Side-chain swaps in a minibinder against a mobile element protein from Bacilli

The surface that the binder covers is formed by several helices of the target, a group of neighbouring strands and the loops that adjoin them. The target is a mobile element protein from Bacilli, possibly a single domain of it, and the binder is a helical chain of 67 residues. Every structure and binding outcome described here is computed, and none is measured.

Target sequence: MAPNLLQRNFTASAPNQKWVTNITYIQYGSSTMYLSTIMDLFNNEIVAYKMYDHQQTTLVIDTLKEALEMRGNPEGVIIHSDQGSVYTSYAYQDLVKENHLVSSMSRRGNCWDNAVIESFHSNIKSEEFQYVKFNSMQNIHVVEKVNEYMRYYH

Starting binder: QSFFESIFSEFGGNPLAFFAVLILGLQEYIKEEERRSGGSRDREESRELLRKVARFIRDALDFLRRQ

The two are predicted to dock like this:
């Protein structure tokens, strides 16, 4: 089990020092889409993403491979996740080690370790706290604009 | 790409706020599409909606990468 290397330090002074990764569940009728993301904590930039109709290990492996390609295979990056089974899998951990990254994981029951990426993913679930942070008139107009955009750009 | 630029600027060029509000809007779109179908959408129609959703997310994230 990888140690928690962030230890309440969710800031980075340069790109490719600390990445966080998580899976967001987007429910659609009786189906679920799974959005895997990797975010660079230097500027909260989404480095890579994949969205599949399953959450098997290939989802997170493919996301990490894309991040490595996009950033030129940086070494020594701390990549932080929760203790989900895909992140504790040998396939994922072997990829992390083979590419000279450093695995970091939240301790069980410690939500502070993932606060930044949990804040990001909570907006996807329409969490009330994040909704209140934005001007509600702006949020309503954006939701309407997205709805219209999706109808026209099939 | 003026759609994403317009939204991005409304939230002060904040990538987190931009993506979060777009996903919120996308979730409302999905709910409305389910309501419009009456819950009886066949598998091909469901795959088309998922493809469209995936395309939207890809385009939004690709926009963020260019900023």
């Amino acid at each position: 089990m990888a140690p928690n290397l962030l230890q309440r330090n969710f800031t980075a002074s340069a790109p490719n020092q600390k990445w966080v990764t998580n899976i967001t569940y987007i429910q659609y009728g009786s189906s679920t889409m799974y959005l895997s993301t990797i975010m660079d904590l230097f500027n909260n930039e989404i480095v890579a993403y994949k969205m599949y109709d399953h959450q098997q290990t290939t989802l997170v492996i493919d996301t990490l491979k894309e991040a490595l390609e996009m950033r030129g295979n940086p070494e020594g990056v701390i990549i932080h996740s929760d203790q989900g089974s895909v992140y504790t899998s040998y396939a994922y951990q072997d990829l992390v080690k083979e590419n000279h990254l450093v695995s970091s994981m939240s301790r069980r029951g410690n939500c502070w370790d993932n606060a930044v990426i949990e804040s990001f993913h909570s907006n996807i679930k329409s969490e009330e706290f994040q909704y209140v942070k934005f001007n509600s008139m702006q949020n309503i107009h954006v939701v309407e604009k997205v709805n219209e955009y999706m109808r026209y750009y099939h | 790409q003026s759609f994403f630029e317009s939204i991005f600027s409304e939230f002060g060029g904040n990538p987190l706020a931009f993506f979060a509000v777009l996903i919120l809007g996308l979730q409302e779109y999905i709910k409305e599409e389910e309501r419009r179908s009456g819950g009886s959408r066949d598998r091909e129609e469901s795959r088309e909606l998922l493809r469209k959703v995936a395309r939207f997310i890809r385009d939004a994230l690709d926009f963020l990468r260019r900023q």

Each trial makes one swap in the parent sequence, meaning the best binder so far, and is judged against it. The first parent sequence is the starting binder, which has no reliable predicted position on the target.

Trial 1. The swap p.Ile23Asp, in the binder's second helix, is predicted to be damaging and is dropped. A hydrophobic side chain gives way to a charged one, but neither version docks convincingly, so contacts cannot explain the loss.

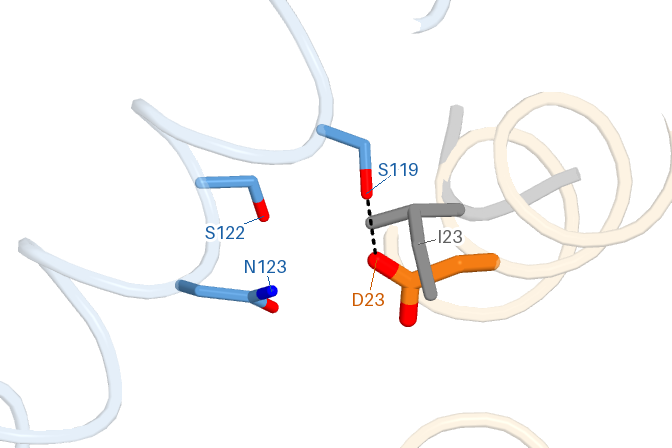
p.Ile23Asp near target Ser119, Ser122 and Asn123, with the old binder laid onto the new pose, the old side chain gray, the new one orange and target residues blue. Dashes in these pictures mark polar contacts in a single prediction; the text follows the consensus of the predictions, so the two can differ.

Trial 2. With p.Arg58Val, in the third helix, predicted binding is reduced. Valine removes a positive charge and is less suited to helices, but with both poses uncertain the cause remains open. Arg58 stays.

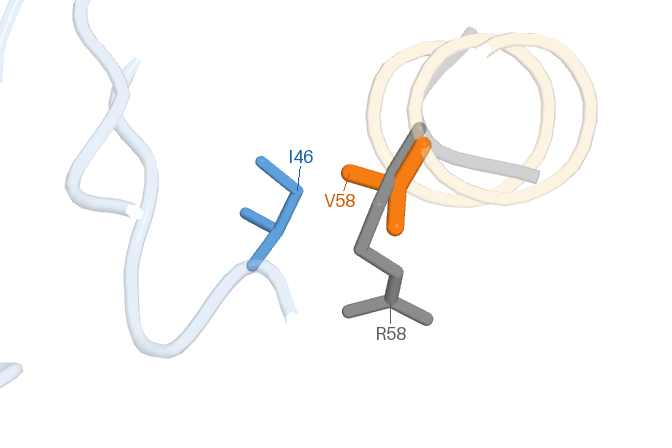
p.Arg58Val near target Ile46, with the old binder laid onto the new pose.

Trial 3. In the second helix, p.Arg36Thr leaves predicted binding essentially unchanged and is not adopted. The binder lacks a dependable placement with either the long, charged side chain or the short, polar one.

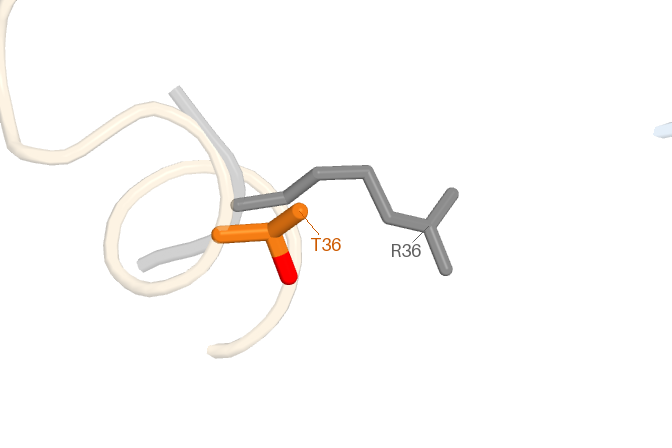
p.Arg36Thr, with the old binder laid onto the new pose and no target residue close enough to draw.

Trial 4. The first-helix swap p.Phe4Leu is predicted to be tolerated, without gain. The parent sequence has no settled pose for comparison, and Leu4 makes no consistent contact with the target. Phe4 is retained.

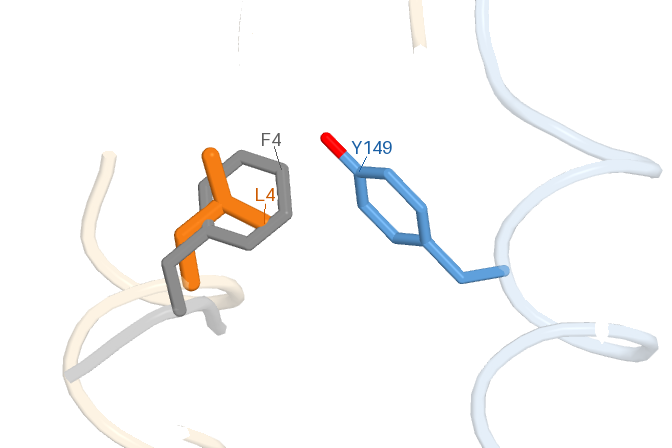
p.Phe4Leu beside target Tyr149.

Trial 5. With p.Ser46Glu, in the third helix, predicted binding is greatly improved. The previously unplaced binder now has a defined pose, in which Glu46 lies against target Tyr28, Gly29 and Ser31 and hydrogen-bonds to both the backbone and the side chains of target Ser30 and Ser31. Glutamate reaches farther than serine, and its carboxylate can accept several hydrogen bonds, so it probably anchors the binder on this turn between strands. The swap enters the parent sequence.

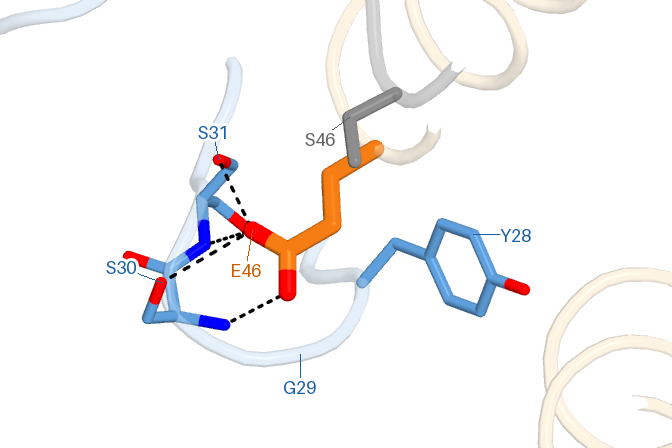
p.Ser46Glu with target Tyr28, Gly29, Ser30 and Ser31.

Trial 6. Also in the third helix, p.Phe56Tyr scores far below the parent sequence and is discarded. Phe56 sits against target Val146, Tyr149, Met150 and Tyr153, whereas tyrosine loses Tyr153, and binder Leu50 leaves target Ile26. The added hydroxyl is probably difficult to accommodate in this largely nonpolar patch, and new contacts elsewhere do not compensate.

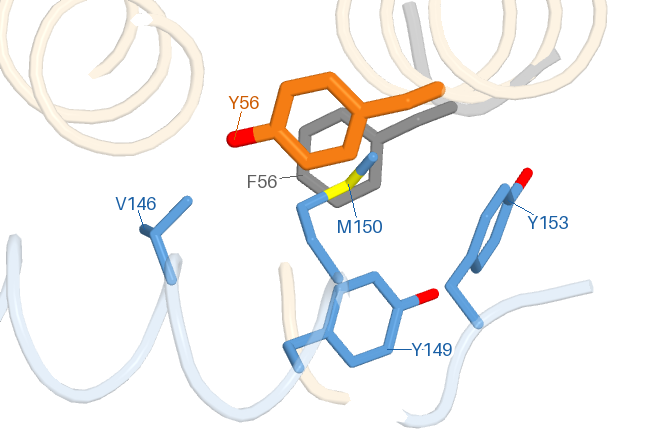
p.Phe56Tyr among target Val146, Tyr149, Met150 and Tyr153.

Trial 7. The charge reversal p.Glu10Lys, in the first helix, is predicted to be neutral. The salt bridge to target Lys145 disappears, while the binder's backbone hydrogen bond to target Gln138 survives and binder Arg43 gains one to target Ser30. The salt bridge therefore seems dispensable, although Glu10 remains in the parent sequence.

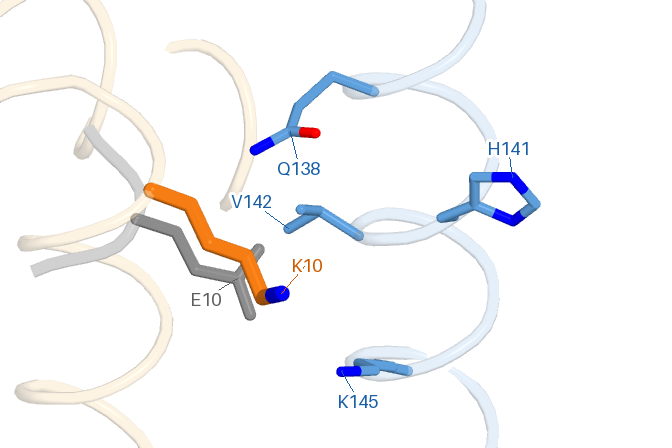
p.Glu10Lys with target Gln138, His141, Val142 and Lys145.

Trial 8. The third-helix swap p.Leu49Glu is predicted to be severely damaging and is rejected. Leu49 rests on the ring of target Tyr28, and with glutamate in its place the binder can no longer be positioned reliably. Although glutamate suits the neighbouring turn, this ring appears to need nonpolar cover from binder position 49.

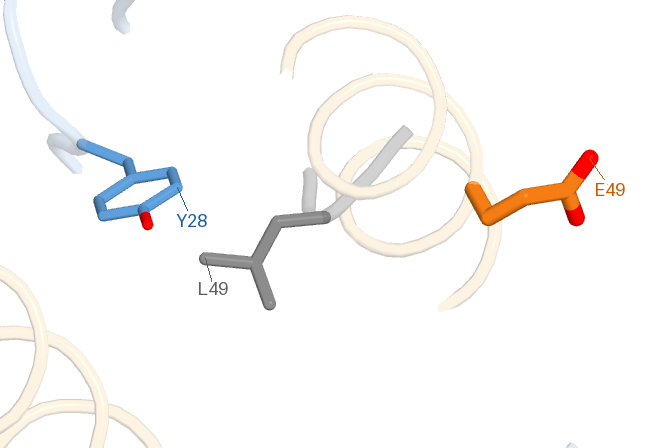
p.Leu49Glu beside target Tyr28, with the variant laid onto the earlier design's pose.

Trial 9. Early in the second helix, p.Pro15Arg outperforms the parent sequence in silico. Proline only grazes target Asn43 and Asn44, whereas arginine hydrogen-bonds to the backbone of Asn43. Binder Arg43 also bonds to target Ser30 and binder Arg65 meets target Ile46, though binder Tyr29 loses target Arg151. The gain plausibly comes from a long hydrogen-bond donor replacing a residue that can donate none. Arg15 is carried forward.

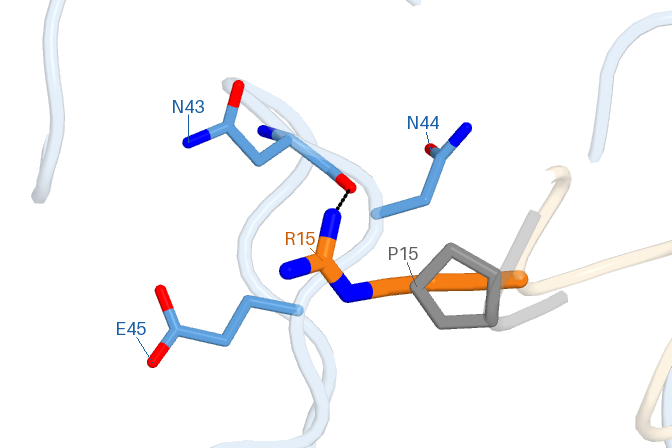
p.Pro15Arg with target Asn43, Asn44 and Glu45.

Trial 10. The swap p.Leu50Phe, in the third helix, underperforms in silico and is set aside. Leucine fits against target Ile26, Tyr28, Ser31 and Thr32, but phenylalanine keeps only Tyr28 and adds Met33. Binder Glu33 loses its backbone hydrogen bond to target Tyr28, and binder Arg41 leaves that residue too, suggesting that the larger ring disturbs the arrangement around it.

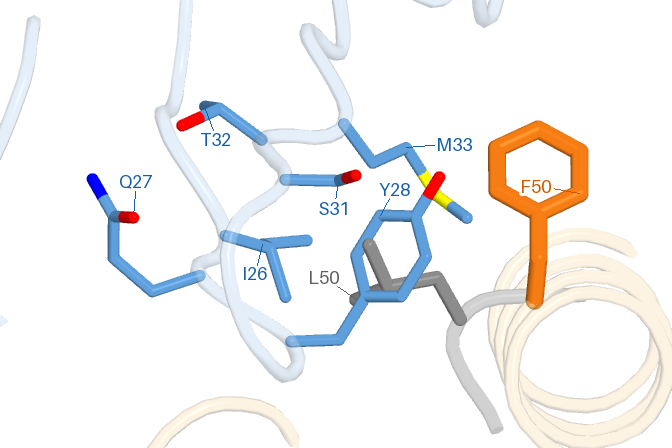
p.Leu50Phe with target Ile26, Tyr28, Ser31, Thr32 and Met33.

Trial 11. For p.Glu45Phe, in the same helix, predicted binding is sharply reduced, and the swap is not kept. Glutamate hardly reaches target Tyr28, while phenylalanine lies against it. However, binder Glu46 loses its hydrogen bond to the backbone of target Ser31, and binder Arg55 loses its backbone bond to target Tyr153. The new aromatic contact may come at the price of shifting the helix.

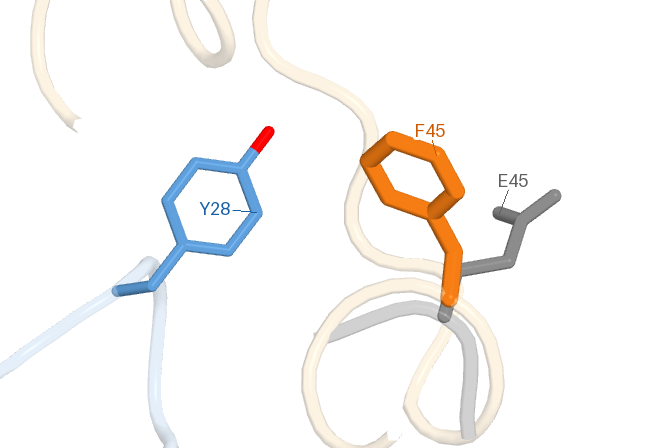
p.Glu45Phe beside target Tyr28.

Trial 12. In the first helix, p.Phe3Lys scores about level with the parent sequence, which stands. Phenylalanine touches target Lys145, Val146 and Tyr149, and lysine only Tyr149. Binder Arg55 also loses its contacts with target Tyr153. These losses cost little, implying that an aromatic residue is optional at this end of the binder.

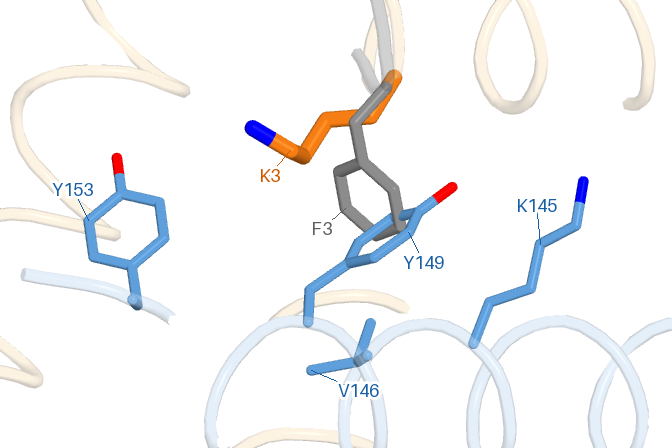
p.Phe3Lys with target Lys145, Val146, Tyr149 and Tyr153.

Trial 13. The swap p.Phe11Leu, also in the first helix, is predicted to be advantageous. Leucine gives up contact with target Gln138 but keeps Val142. Binder Ile7, Glu10 and Val21 gain contacts with target Lys145, Val142 and Val143 respectively, while some packing is lost elsewhere. The smaller side chain may let the binder settle closer to this target helix. Leu11 joins the parent sequence.

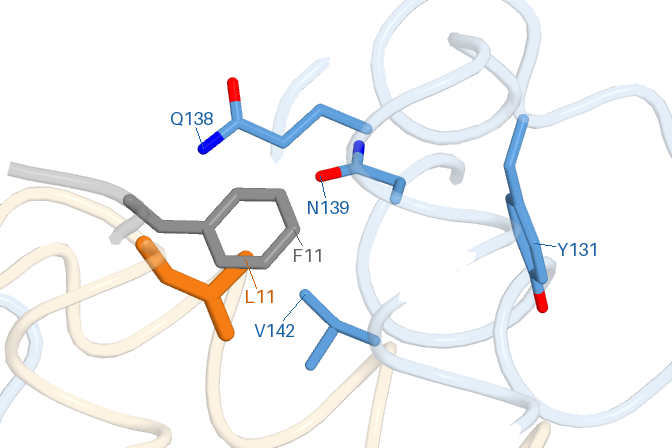
p.Phe11Leu with target Tyr131, Gln138, Asn139 and Val142.

Trial 14. Predicted binding is strongly reduced by p.Arg55Leu, in the third helix. Arg55 makes a backbone hydrogen bond to target Tyr153 and bonds to the backbone of target His154, whereas leucine merely brushes Tyr153. Since the Tyr153 bond is lost without penalty in trial 12, the His154 bond, which leucine's side chain cannot make, is the likelier cause. Binder Arg36 also approaches the like-charged target Arg151. Arg55 stays.

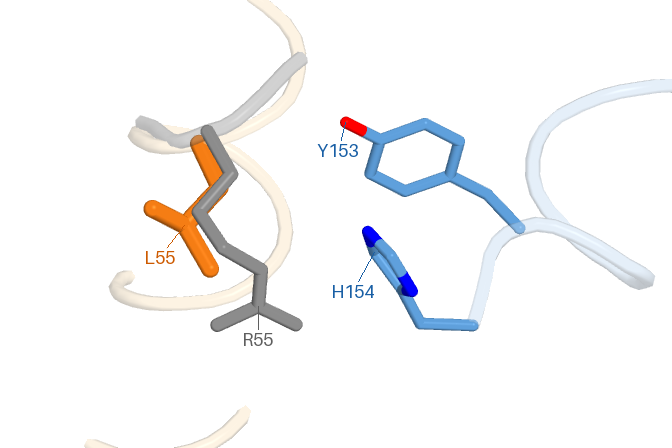
p.Arg55Leu with target Tyr153 and His154.

Trial 15. In the loop between the second and third helices, p.Arg41Leu underperforms markedly in silico and is dropped. Arginine lies against target Tyr28, but leucine meets target Gly29 instead, and binder Glu33 loses both its packing and its backbone hydrogen bond with Tyr28. Arginine's length and flat charged tip suit an aromatic ring and probably help hold this loop in place.

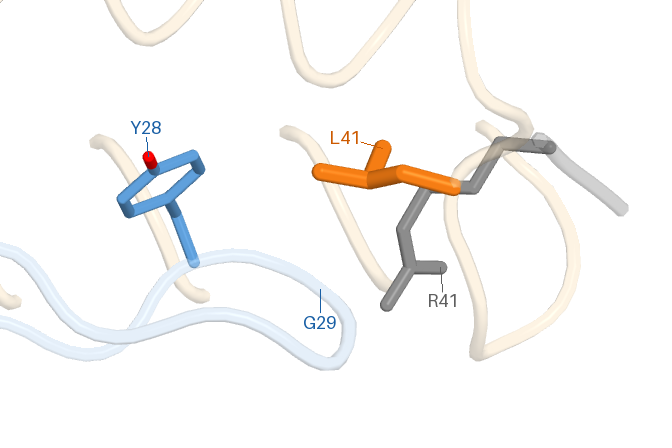
p.Arg41Leu with target Tyr28 and Gly29.

Trial 16. The swap p.Leu50Phe, now made in a parent sequence carrying Leu11, is predicted to be very damaging. Phenylalanine again trades target Ile26, Ser31 and Thr32 for Met33, and binder Glu33 and Arg41 again part from target Tyr28. The same pattern in both backgrounds suggests that the site fits leucine's size and shape, and Leu50 is retained.

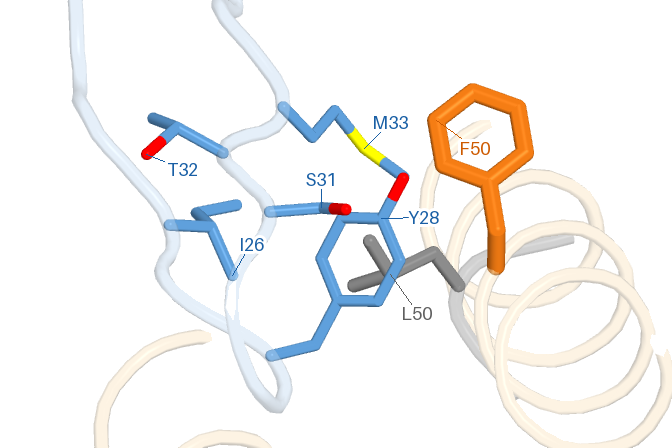
p.Leu50Phe with target Ile26, Tyr28, Ser31, Thr32 and Met33.

Trial 17. With p.Leu16Asp, in the second helix, the binder scores far below the parent sequence. Leucine nestles against target Met39 and Asn44, and the aspartate variant has no trustworthy pose. Burying a short, charged side chain beside methionine is probably too costly, so the swap is rejected.

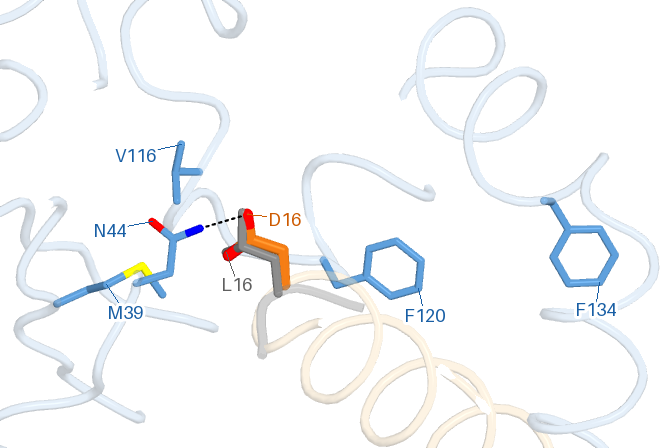
p.Leu16Asp with target Met39, Asn44, Val116, Phe120 and Phe134.

Trial 18. Farther along that helix, p.Tyr29Trp is predicted to be tolerated but is not adopted. Tyrosine contacts target Asn147, Met150 and Arg151, and tryptophan keeps the first two. Binder Phe19 and Val53 gain packing, while binder Glu33 loses its hydrogen bond to target Tyr28. The site seems to have room for a larger ring without rewarding it.

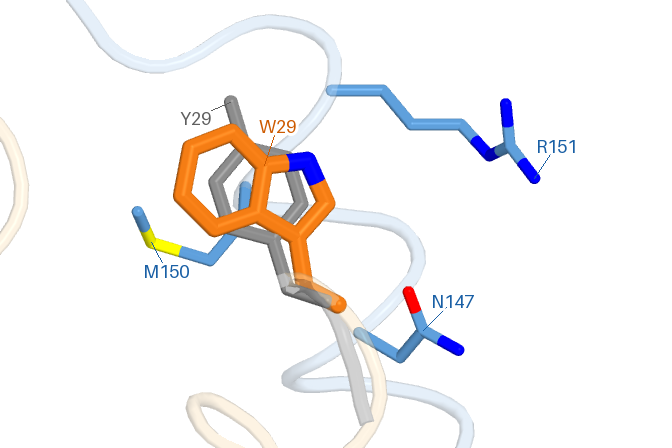
p.Tyr29Trp with target Asn147, Met150 and Arg151.

Trial 19. At the same position, p.Tyr29Phe leaves predicted binding about the same, and Tyr29 stays. Phenylalanine preserves the contacts with target Asn147, Met150 and Arg151. The hydroxyl thus appears unnecessary, and any of these aromatic rings seems to serve.

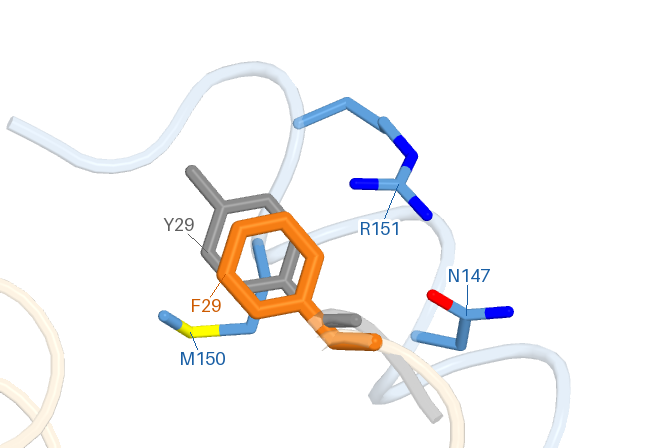
p.Tyr29Phe with target Asn147, Met150 and Arg151.

The best design overall is p.Phe11Leu/p.Pro15Arg/p.Ser46Glu, which scores far above the starting binder and has a confidently predicted interface.

Final binder: QSFFESIFSELGGNRLAFFAVLILGLQEYIKEEERRSGGSRDREEERELLRKVARFIRDALDFLRRQ

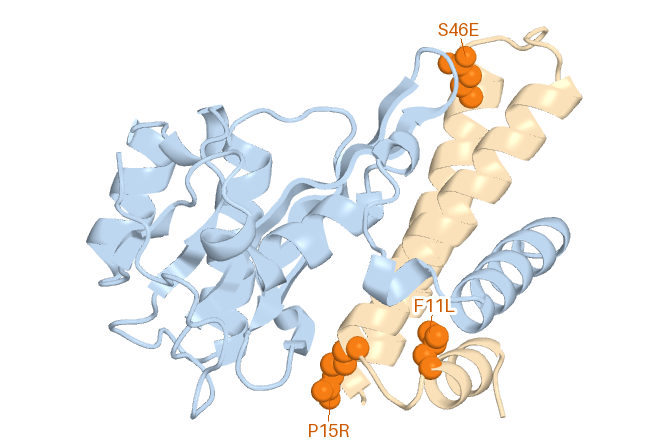
The final complex, with the target pale blue, the binder pale orange and the side chains that differ from the start as orange spheres.

The predictions favor, above all, a binder that grips the target's turn from Tyr28 to Ser31. Glutamate at binder position 46 supplies the hydrogen bonds, while binder Leu49, Leu50 and Arg41 surround target Tyr28. Along the target helix bearing Val142, Val146 and Met150, they favor nonpolar side chains of the proper size: leucine at binder position 11 and phenylalanine at 56. Binder position 16 calls for a hydrophobic residue against target Met39, and positions 15 and 55 for arginines that reach the backbone of target Asn43 and His154. Binder positions 3 and 10 accept lysine, and 29 accepts each aromatic residue tried.

The predictions disfavor acidic residues at binder positions 16 and 49, phenylalanine at 45 or 50, a hydroxyl on the ring at 56, and leucine in place of Arg41 or Arg55. Near target Tyr28 in particular, a new contact is not expected to help if it displaces those already there.